# Nanobody substitutions against a Parvularcula Hpt domain-containing protein

Target, an Hpt domain-containing protein from Parvularcula: MTDQAIDFDHLDRYVAGDAALRDEVLTIFEGQVARCLRLLNPEGPNEEWRSIAHALKGASRGIGAWTVGAYCERAEKMTGTDEDVFEVRVALKEQIQSSVDEALTAIRELRRTA

Starting nanobody, numbered sequentially along the chain: QVKLEESGGGLVQAGGSLRLSCAASERTASKYDMAWFRQAPGAEREFVAVISASGRGTYYADSVKGRFTISRDNAKVTVYLQMNNLKREDTAVYFCAVLMPVHYYGGATLEYYWGQGTQVTVSS

The predicted pose of the binder on its target:
Amino acid sequence: MTDQAIDFDHLDRYVAGDAALRDEVLTIFEGQVARCLRLLNPEGPNEEWRSIAHALKGASRGIGAWTVGAYCERAEKMTGTDEDVFEVRVALKEQIQSSVDEALTAIRELRRTA
Amino acid sequence: QVKLEESGGGLVQAGGSLRLSCAASERTASKYDMAWFRQAPGAEREFVAVISASGRGTYYADSVKGRFTISRDNAKVTVYLQMNNLKREDTAVYFCAVLMPVHYYGGATLEYYWGQGTQVTVSS
Repeated sequence: MTDQAIDFDHLDRYVAGDAALRDEVLTIFEGQVARCLRLLNPEGPNEEWRSIAHALKGASRGIGAWTVGAYCERAEKMTGTDEDVFEVRVALKEQIQSSVDEALTAIRELRRTA
Repeated sequence: QVKLEESGGGLVQAGGSLRLSCAASERTASKYDMAWFRQAPGAEREFVAVISASGRGTYYADSVKGRFTISRDNAKVTVYLQMNNLKREDTAVYFCAVLMPVHYYGGATLEYYWGQGTQVTVSS
């Protein structure tokens, strides 16, 4: 198993090899992650934080961005009353952003060579 | 494969200080959260502290808050644990760990990769 940012074998199976549908799904993902990352607030209420991390997790796993999904799953669980939660959330948002950037780069490369 | 090498353990009197270091063999480790765990004789390995890849986020077990400080130097791919006001209950083997994504068919999980450990013994 390669450590690629997007599991394109998974994505191609999901869209049944339809390149136009694949491009549409990737475009939707790009919009979803942009909106969710703007809304993912480490200072926010637990349910808001959890809901957005959950949405990012689902969007990422849908296209085979497994690493993004793994960090989102960890973020989704970072709800509680511990005063240190904020610092952990900041760190998790940074990791999510970084792994999303790698996925977006993979999408750009796919589109350039397609 | 990332290899982790801990150092700085030893024997110290209660109330004393030690600084542990953990060097990673691969520069890629600087991209990931790194942590310290410890294991006392007959006990399960327990979380001590974690530091984010950027070095900005830290989190500590309640038992060490205010006494231990985790830090990192990404140029050296090294994480540190400054341990002050040591107590007998801090006696343990201290393990460095890096939290990395592990890909499997149809997904990924975050897993810790462990060092060999360094012994810290706190005497009365």

All structures and binding effects here are computed, and none comes from experiment.

## Candidate 1

Problem: The starting nanobody is the first baseline, or best design so far. Its S54 (CDR2) hydrogen-bonds to target E94, R56 (CDR2) grazes target E87 and E94, and L99 (CDR3) rests against target R74. What follows from S to E at position 54, R to H at position 56 and L to I at position 99?

Solution: The modelled interaction gets much weaker, with no reliable placement, so the baseline stays. E54 may repel the target's like-charged E94.

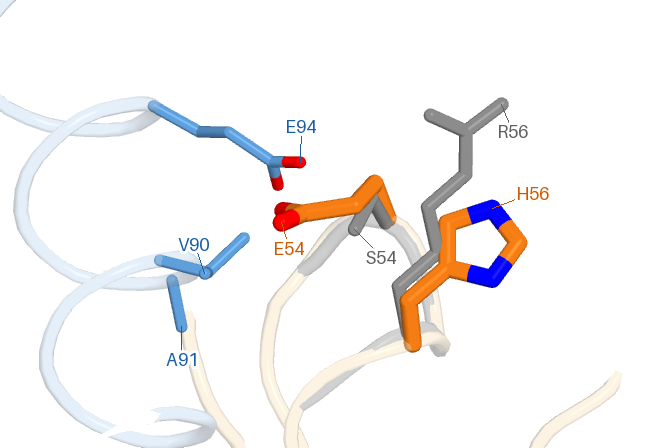
S to E at 54 and R to H at 56, overlaid on the baseline pose near target A91 and E94, with old side chains gray, new ones orange and target residues blue. Only one of the repeated predictions is pictured each time, with dashes for its possible hydrogen bonds; the text counts only contacts that most of the models share.

## Candidate 2

Problem: Binder S30 (CDR1) has no steady contact, G57 (CDR2) brushes target E87 and A91, and L99 meets target R74. What about S to I at position 30, G to A at position 57 and L to D at position 99?

Solution: The trio is predicted to boost binding greatly and becomes the baseline. D99 forms a salt bridge with target R74, A57 rests on target V90, and I30 stays unengaged. Charge pairing and the added methyl group plausibly both help, though neither is isolated.

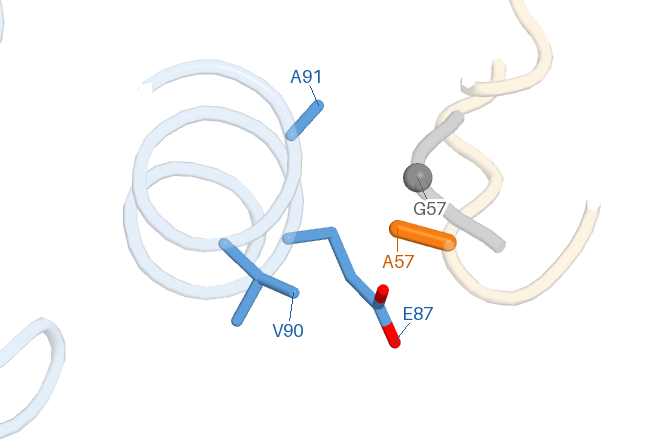
G to A at 57, with target E87, V90 and A91.

## Candidate 3

Problem: Binder R56 now forms a salt bridge with target E94. In CDR3, Y105 skims target R13 and A108 lies against target W66. How do R to T at position 56, Y to S at position 105 and A to V at position 108 fare?

Solution: The modelled interaction gets weaker, and the baseline holds. T56 hydrogen-bonds to E94, S105 has no steady partner, and V108 reaches target W66, T67 and A70. Binder H103 loses its hydrogen bond to T67, perhaps because the bulkier valine shifts the loop.

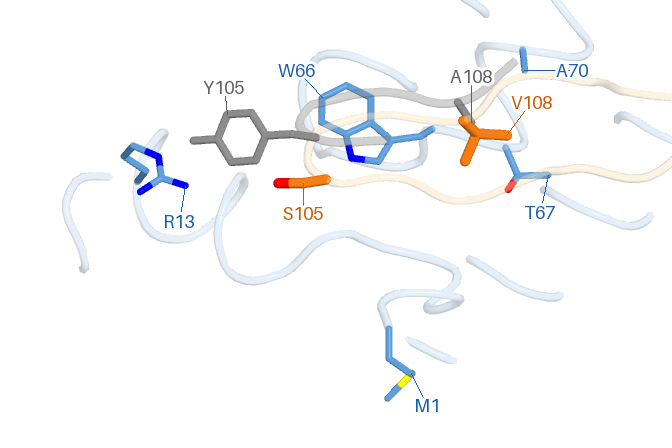
A to V at 108 and Y to S at 105, with target R13, W66, T67 and A70.

## Candidate 4

Problem: Binder S54 bonds to target E94, while in CDR3 Y104 lacks steady contact and G106 grazes target W66. What comes of S to G at position 54, Y to F at position 104 and G to L at position 106?

Solution: This set is predicted to diminish binding sharply and is dropped. Its position on the target is uncertain. Glycine removes the hydroxyl that served E94, and leucine may strain CDR3.

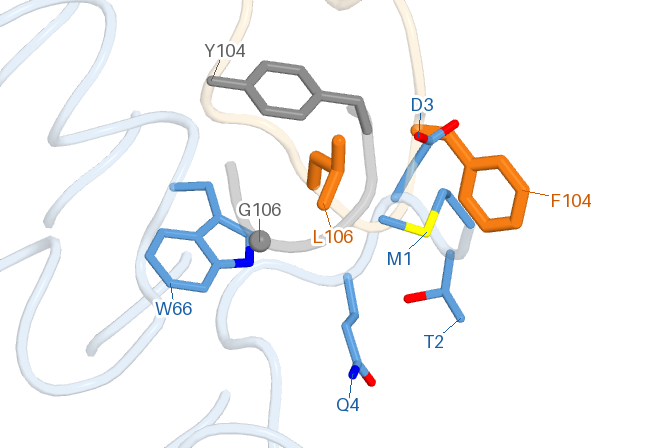
G to L at 106 and Y to F at 104, overlaid near target D3, Q4 and W66.

## Candidate 5

Problem: Binder R56 pairs with target E94, and Y59 (CDR2) lies across target D84 and V88. What happens with R to S at position 56 and Y to V at position 59?

Solution: The modelled interaction gets stronger, making this the baseline. S56 hydrogen-bonds to E94, and V59 sits against target D84 and E87. Smaller side chains may seat CDR2 better, despite the lost salt bridge and a new like-charge approach between binder D62 and target E83.

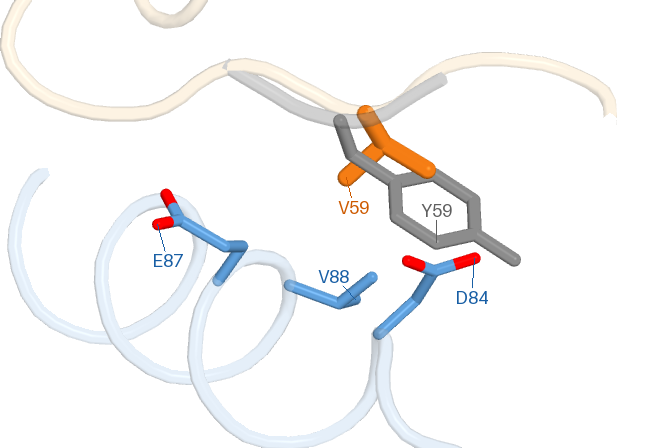
Y to V at 59, with target D84, E87 and V88.

## Candidate 6

Problem: Binder G106 and A108 adjoin target W66, and L110 (CDR3) nestles against target A70, Y71 and R74. What do G to A at position 106, A to G at position 108 and L to F at position 110 do?

Solution: Predicted binding falls steeply, without a dependable pose, and the baseline remains. Glycine gives up the methyl against W66, while phenylalanine may not fit leucine's site.

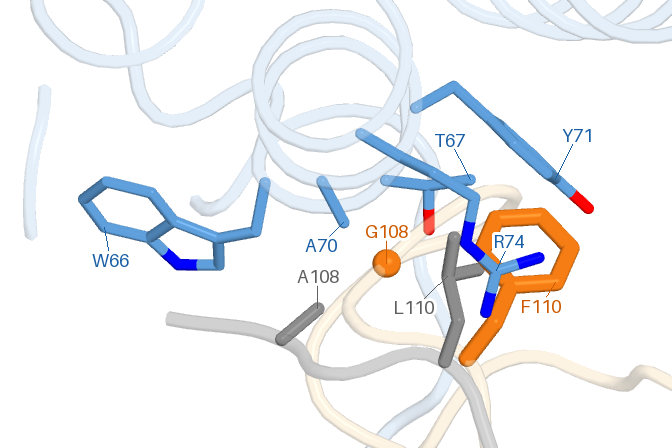
L to F at 110 and A to G at 108, overlaid near target W66, A70, Y71 and R74.

## Candidate 7

Problem: Binder S52 (CDR2) sits against target A91, and Y104 has no lasting contact. What is the effect of S to R at position 52 and Y to G at position 104?

Solution: The modelled interaction gets far weaker and no clear arrangement emerges, so neither is kept. Arginine is probably too long for the space beside A91, and glycine could loosen CDR3.

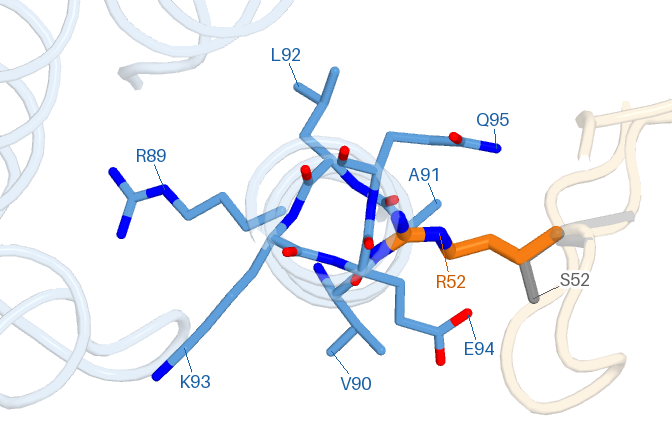
S to R at 52, overlaid near target V90, A91 and E94.

## Candidate 8

Problem: Binder D33 (CDR1) hydrogen-bonds to target Q95, and A108 touches target W66. How does the design respond to D to G at position 33 and A to L at position 108?

Solution: The pair is predicted to diminish binding greatly and is discarded, its pose unresolved. Glycine cannot supply the side-chain bond to Q95, and leucine may crowd W66.

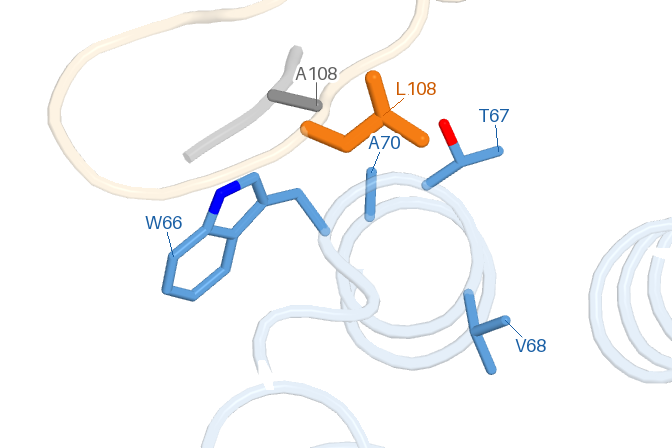
A to L at 108, overlaid near target W66, T67 and A70.

## Candidate 9

Problem: Binder V59 meets target D84 and E87, P101 (CDR3) meets target T67, and G106 skims target W66. What about V to L at position 59, P to D at position 101 and G to L at position 106?

Solution: The baseline stands, as the modelled interaction gets much weaker and cannot be placed reliably. Replacing both a rigid proline and a flexible glycine may reshape CDR3.

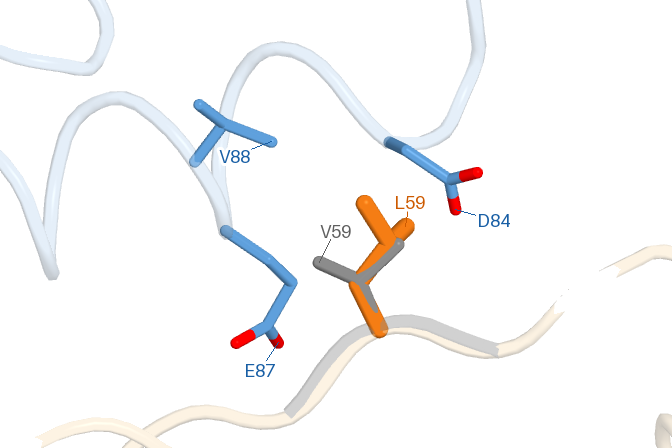
V to L at 59, overlaid near target D84, E87 and V88.

## Candidate 10

Problem: Binder S52 touches target A91, S54 bonds to target E94, and G107 (CDR3) brushes target W66. What results from S to Y at position 52, S to N at position 54 and G to V at position 107?

Solution: Computed binding drops heavily, with no trustworthy pose, and the candidate is set aside. All three residues grow, so crowding is plausible.

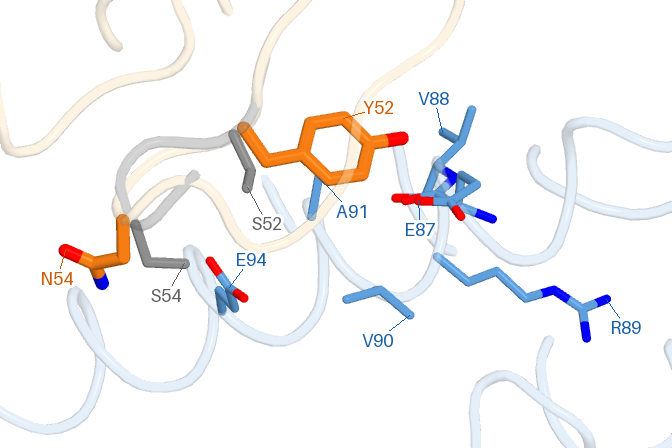
S to Y at 52 and S to N at 54, overlaid near target V90, A91 and E94.

## Candidate 11

Problem: Binder D33 bonds to target Q95, V59 touches target D84 and E87, and V102 (CDR3) has no steady partner. How do D to L at position 33, V to P at position 59 and V to A at position 102 perform?

Solution: They are predicted to diminish binding markedly and are not retained. L33 touches Q95 without hydrogen bonding, P59 meets target E87 and V88, and A102 stays unengaged. Binder A57 gains contact with target A91, but the lost bond or proline's backbone constraint may outweigh that.

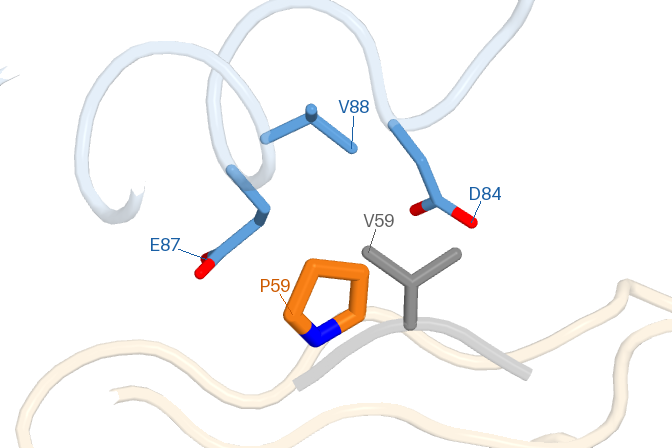
V to P at 59, with target D84, E87 and V88.

## Candidate 12

Problem: Binder G106 lightly touches target W66, and A108 rests on it. What follows from G to E at position 106 and A to S at position 108?

Solution: The modelled interaction gets far weaker and its geometry is uncertain, leaving the baseline in place. Polar groups may suit this aromatic surface poorly, or the loop may need its glycine.

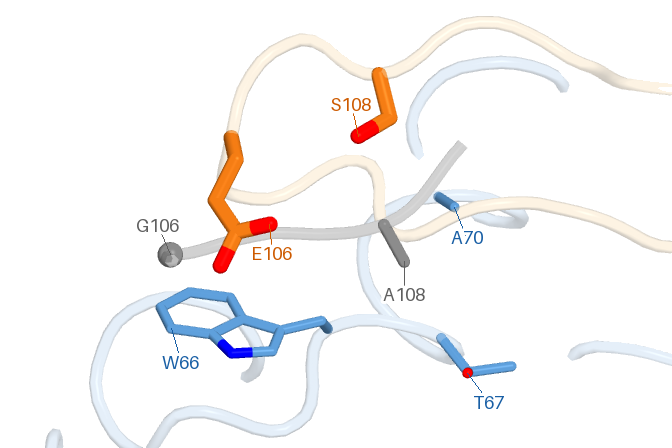
A to S at 108 and G to E at 106, overlaid near target W66, T67 and A70.

## Candidate 13

Problem: Binder S56 bonds to target E94, and L110 lies against target A70, Y71 and R74. What do S to Y at position 56 and L to M at position 110 bring?

Solution: Predicted binding declines sharply, so both are dropped. M110 keeps leucine's contacts and adds a backbone hydrogen bond to R74, and binder A57 gains target A91. Y56 only grazes E94, making that lost bond the likelier cost.

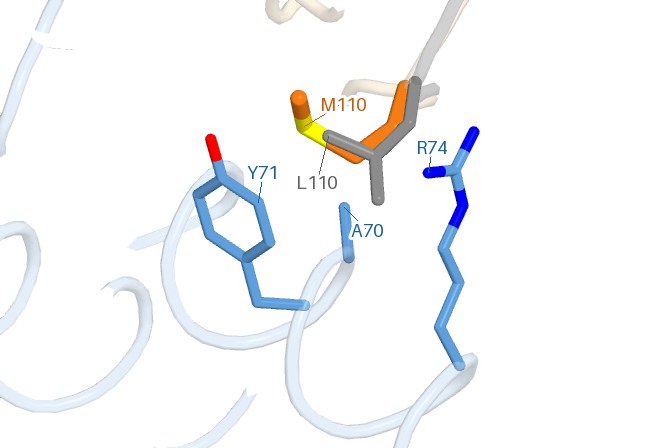
L to M at 110, with target A70, Y71 and R74.

## Candidate 14

Problem: Binder P101 sits on target T67, with G106 at the edge of target W66. What happens after P to L at position 101 and G to S at position 106?

Solution: The modelled interaction gets much weaker, no pose is convincing, and the baseline continues. Both substitutions alter backbone preferences, which may disturb CDR3.

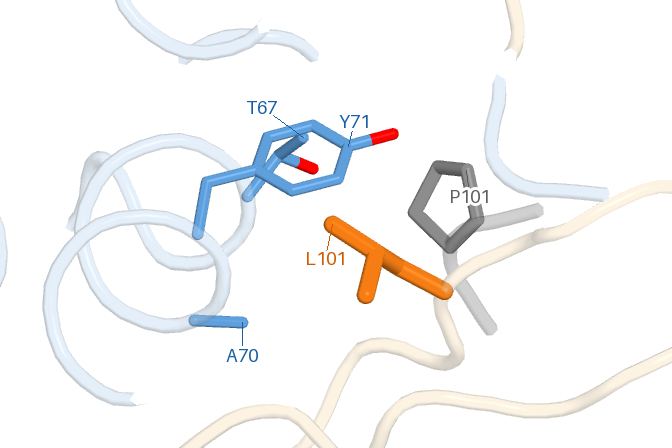
P to L at 101, with target T67, A70 and Y71.

## Candidate 15

Problem: Binder A57 touches target V90, and V59 touches target D84 and E87. What about A to S at position 57 and V to Y at position 59?

Solution: This pair is predicted to diminish binding and is not adopted. S57 hydrogen-bonds to E87's side chain and backbone, while Y59 again meets D84 and target V88. The new bonds may not repay the lost nonpolar contact with V90, or valine may fit better at 59.

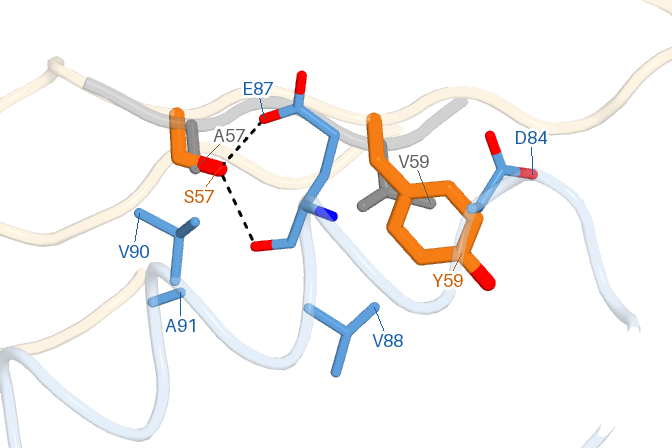
V to Y at 59 and A to S at 57, with target D84, E87, V88 and V90.

## Candidate 16

Problem: Binder G106 and G107 skim target W66, while L110 contacts target A70, Y71 and R74. How do G to M at position 106, G to K at position 107 and L to P at position 110 fare?

Solution: Computed binding suffers greatly, with no settled placement, and the baseline is unchanged. Losing two glycines and adding a proline probably distorts the loop.

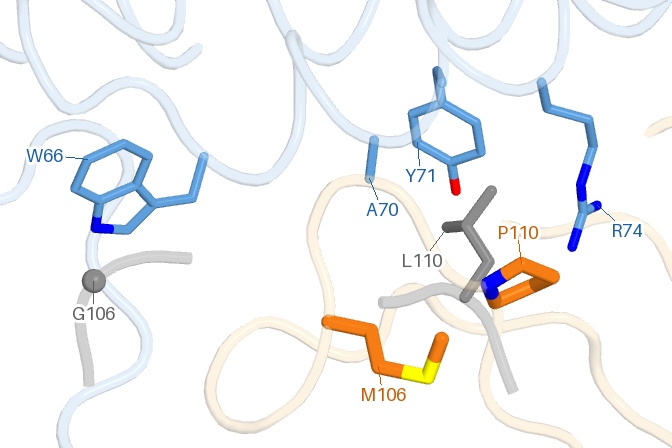
L to P at 110 and G to M at 106, overlaid near target W66, A70, Y71 and R74.

## Candidate 17

Problem: Binder D33 bonds to target Q95, and L110 fits against target A70, Y71 and R74. What comes of D to T at position 33 and L to Y at position 110?

Solution: The modelled interaction gets far weaker and the pose is doubtful, so neither carries forward. Threonine may miss Q95, and tyrosine may be too bulky.

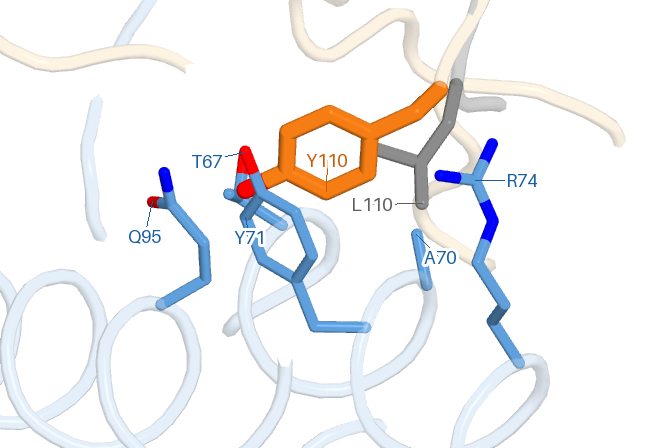
L to Y at 110, overlaid near target A70, Y71 and R74.

## Candidate 18

Problem: Binder D99 pairs with target R74, P101 touches target T67, and G107 grazes target W66. What is the effect of D to E at position 99, P to I at position 101 and G to F at position 107?

Solution: The set is predicted to diminish binding severely and is rejected, with no reliable pose. Glutamate keeps the charge, so its extra length or the other two substitutions may be responsible.

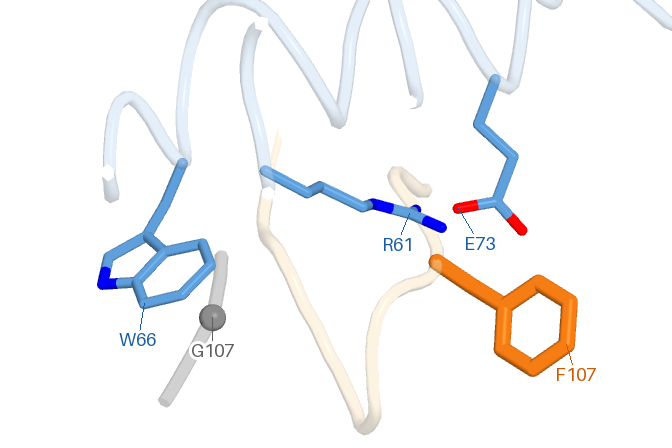
G to F at 107, overlaid near target R61, W66 and E73.

## Candidate 19

Problem: Binder T58 (CDR2) makes a backbone hydrogen bond with target E87, and Y105 brushes target R13. What do T to N at position 58 and Y to T at position 105 do?

Solution: Predicted binding is about the same, and the baseline stays. N58 preserves the backbone bond, and T105 has no steady contact, suggesting that neither original side chain contributes much.

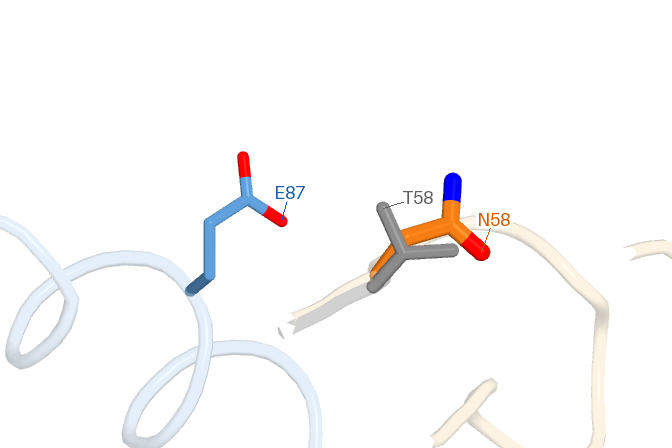
T to N at 58, with target E87.

## The resulting design

Candidate 5 is the best overall, with a confidently modelled interface and much stronger predicted binding than the start. It carries I30, S56, A57, V59 and D99.

Final nanobody: QVKLEESGGGLVQAGGSLRLSCAASERTAIKYDMAWFRQAPGAEREFVAVISASGSATVYADSVKGRFTISRDNAKVTVYLQMNNLKREDTAVYFCAVDMPVHYYGGATLEYYWGQGTQVTVSS

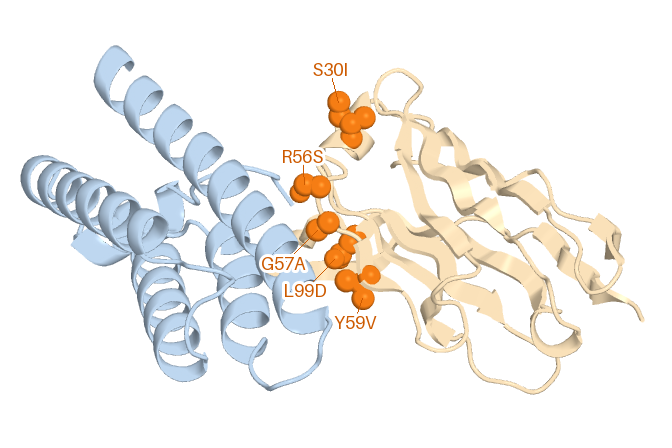
The final complex, with the target pale blue, the binder pale orange and side chains that differ from the start as orange spheres.

## What the target wants

Substitutions always came in groups, so individual preferences are inferred. Along the target's helical face from D84 to E102, the predictions favor compact CDR2 residues: S52 against A91, hydroxyls at 54 and 56 for E94, A57 against V90, and V59 beside D84 and E87. They also favor keeping binder D33 for target Q95, K31 for target E102, and framework K65 for target E83 and D84.

In CDR3, the predictions favor aspartate at 99 opposite target R74, P101 and H103 at target T67, alanine at 108 against target W66, and leucine at 110 against target A70, Y71 and R74. Binder positions 58 and 105 appear tolerant.

They disfavor bulk at binder positions 52 and 108, aromatics at 56 and 110, and replacing D33, S54, P101, G106 or G107.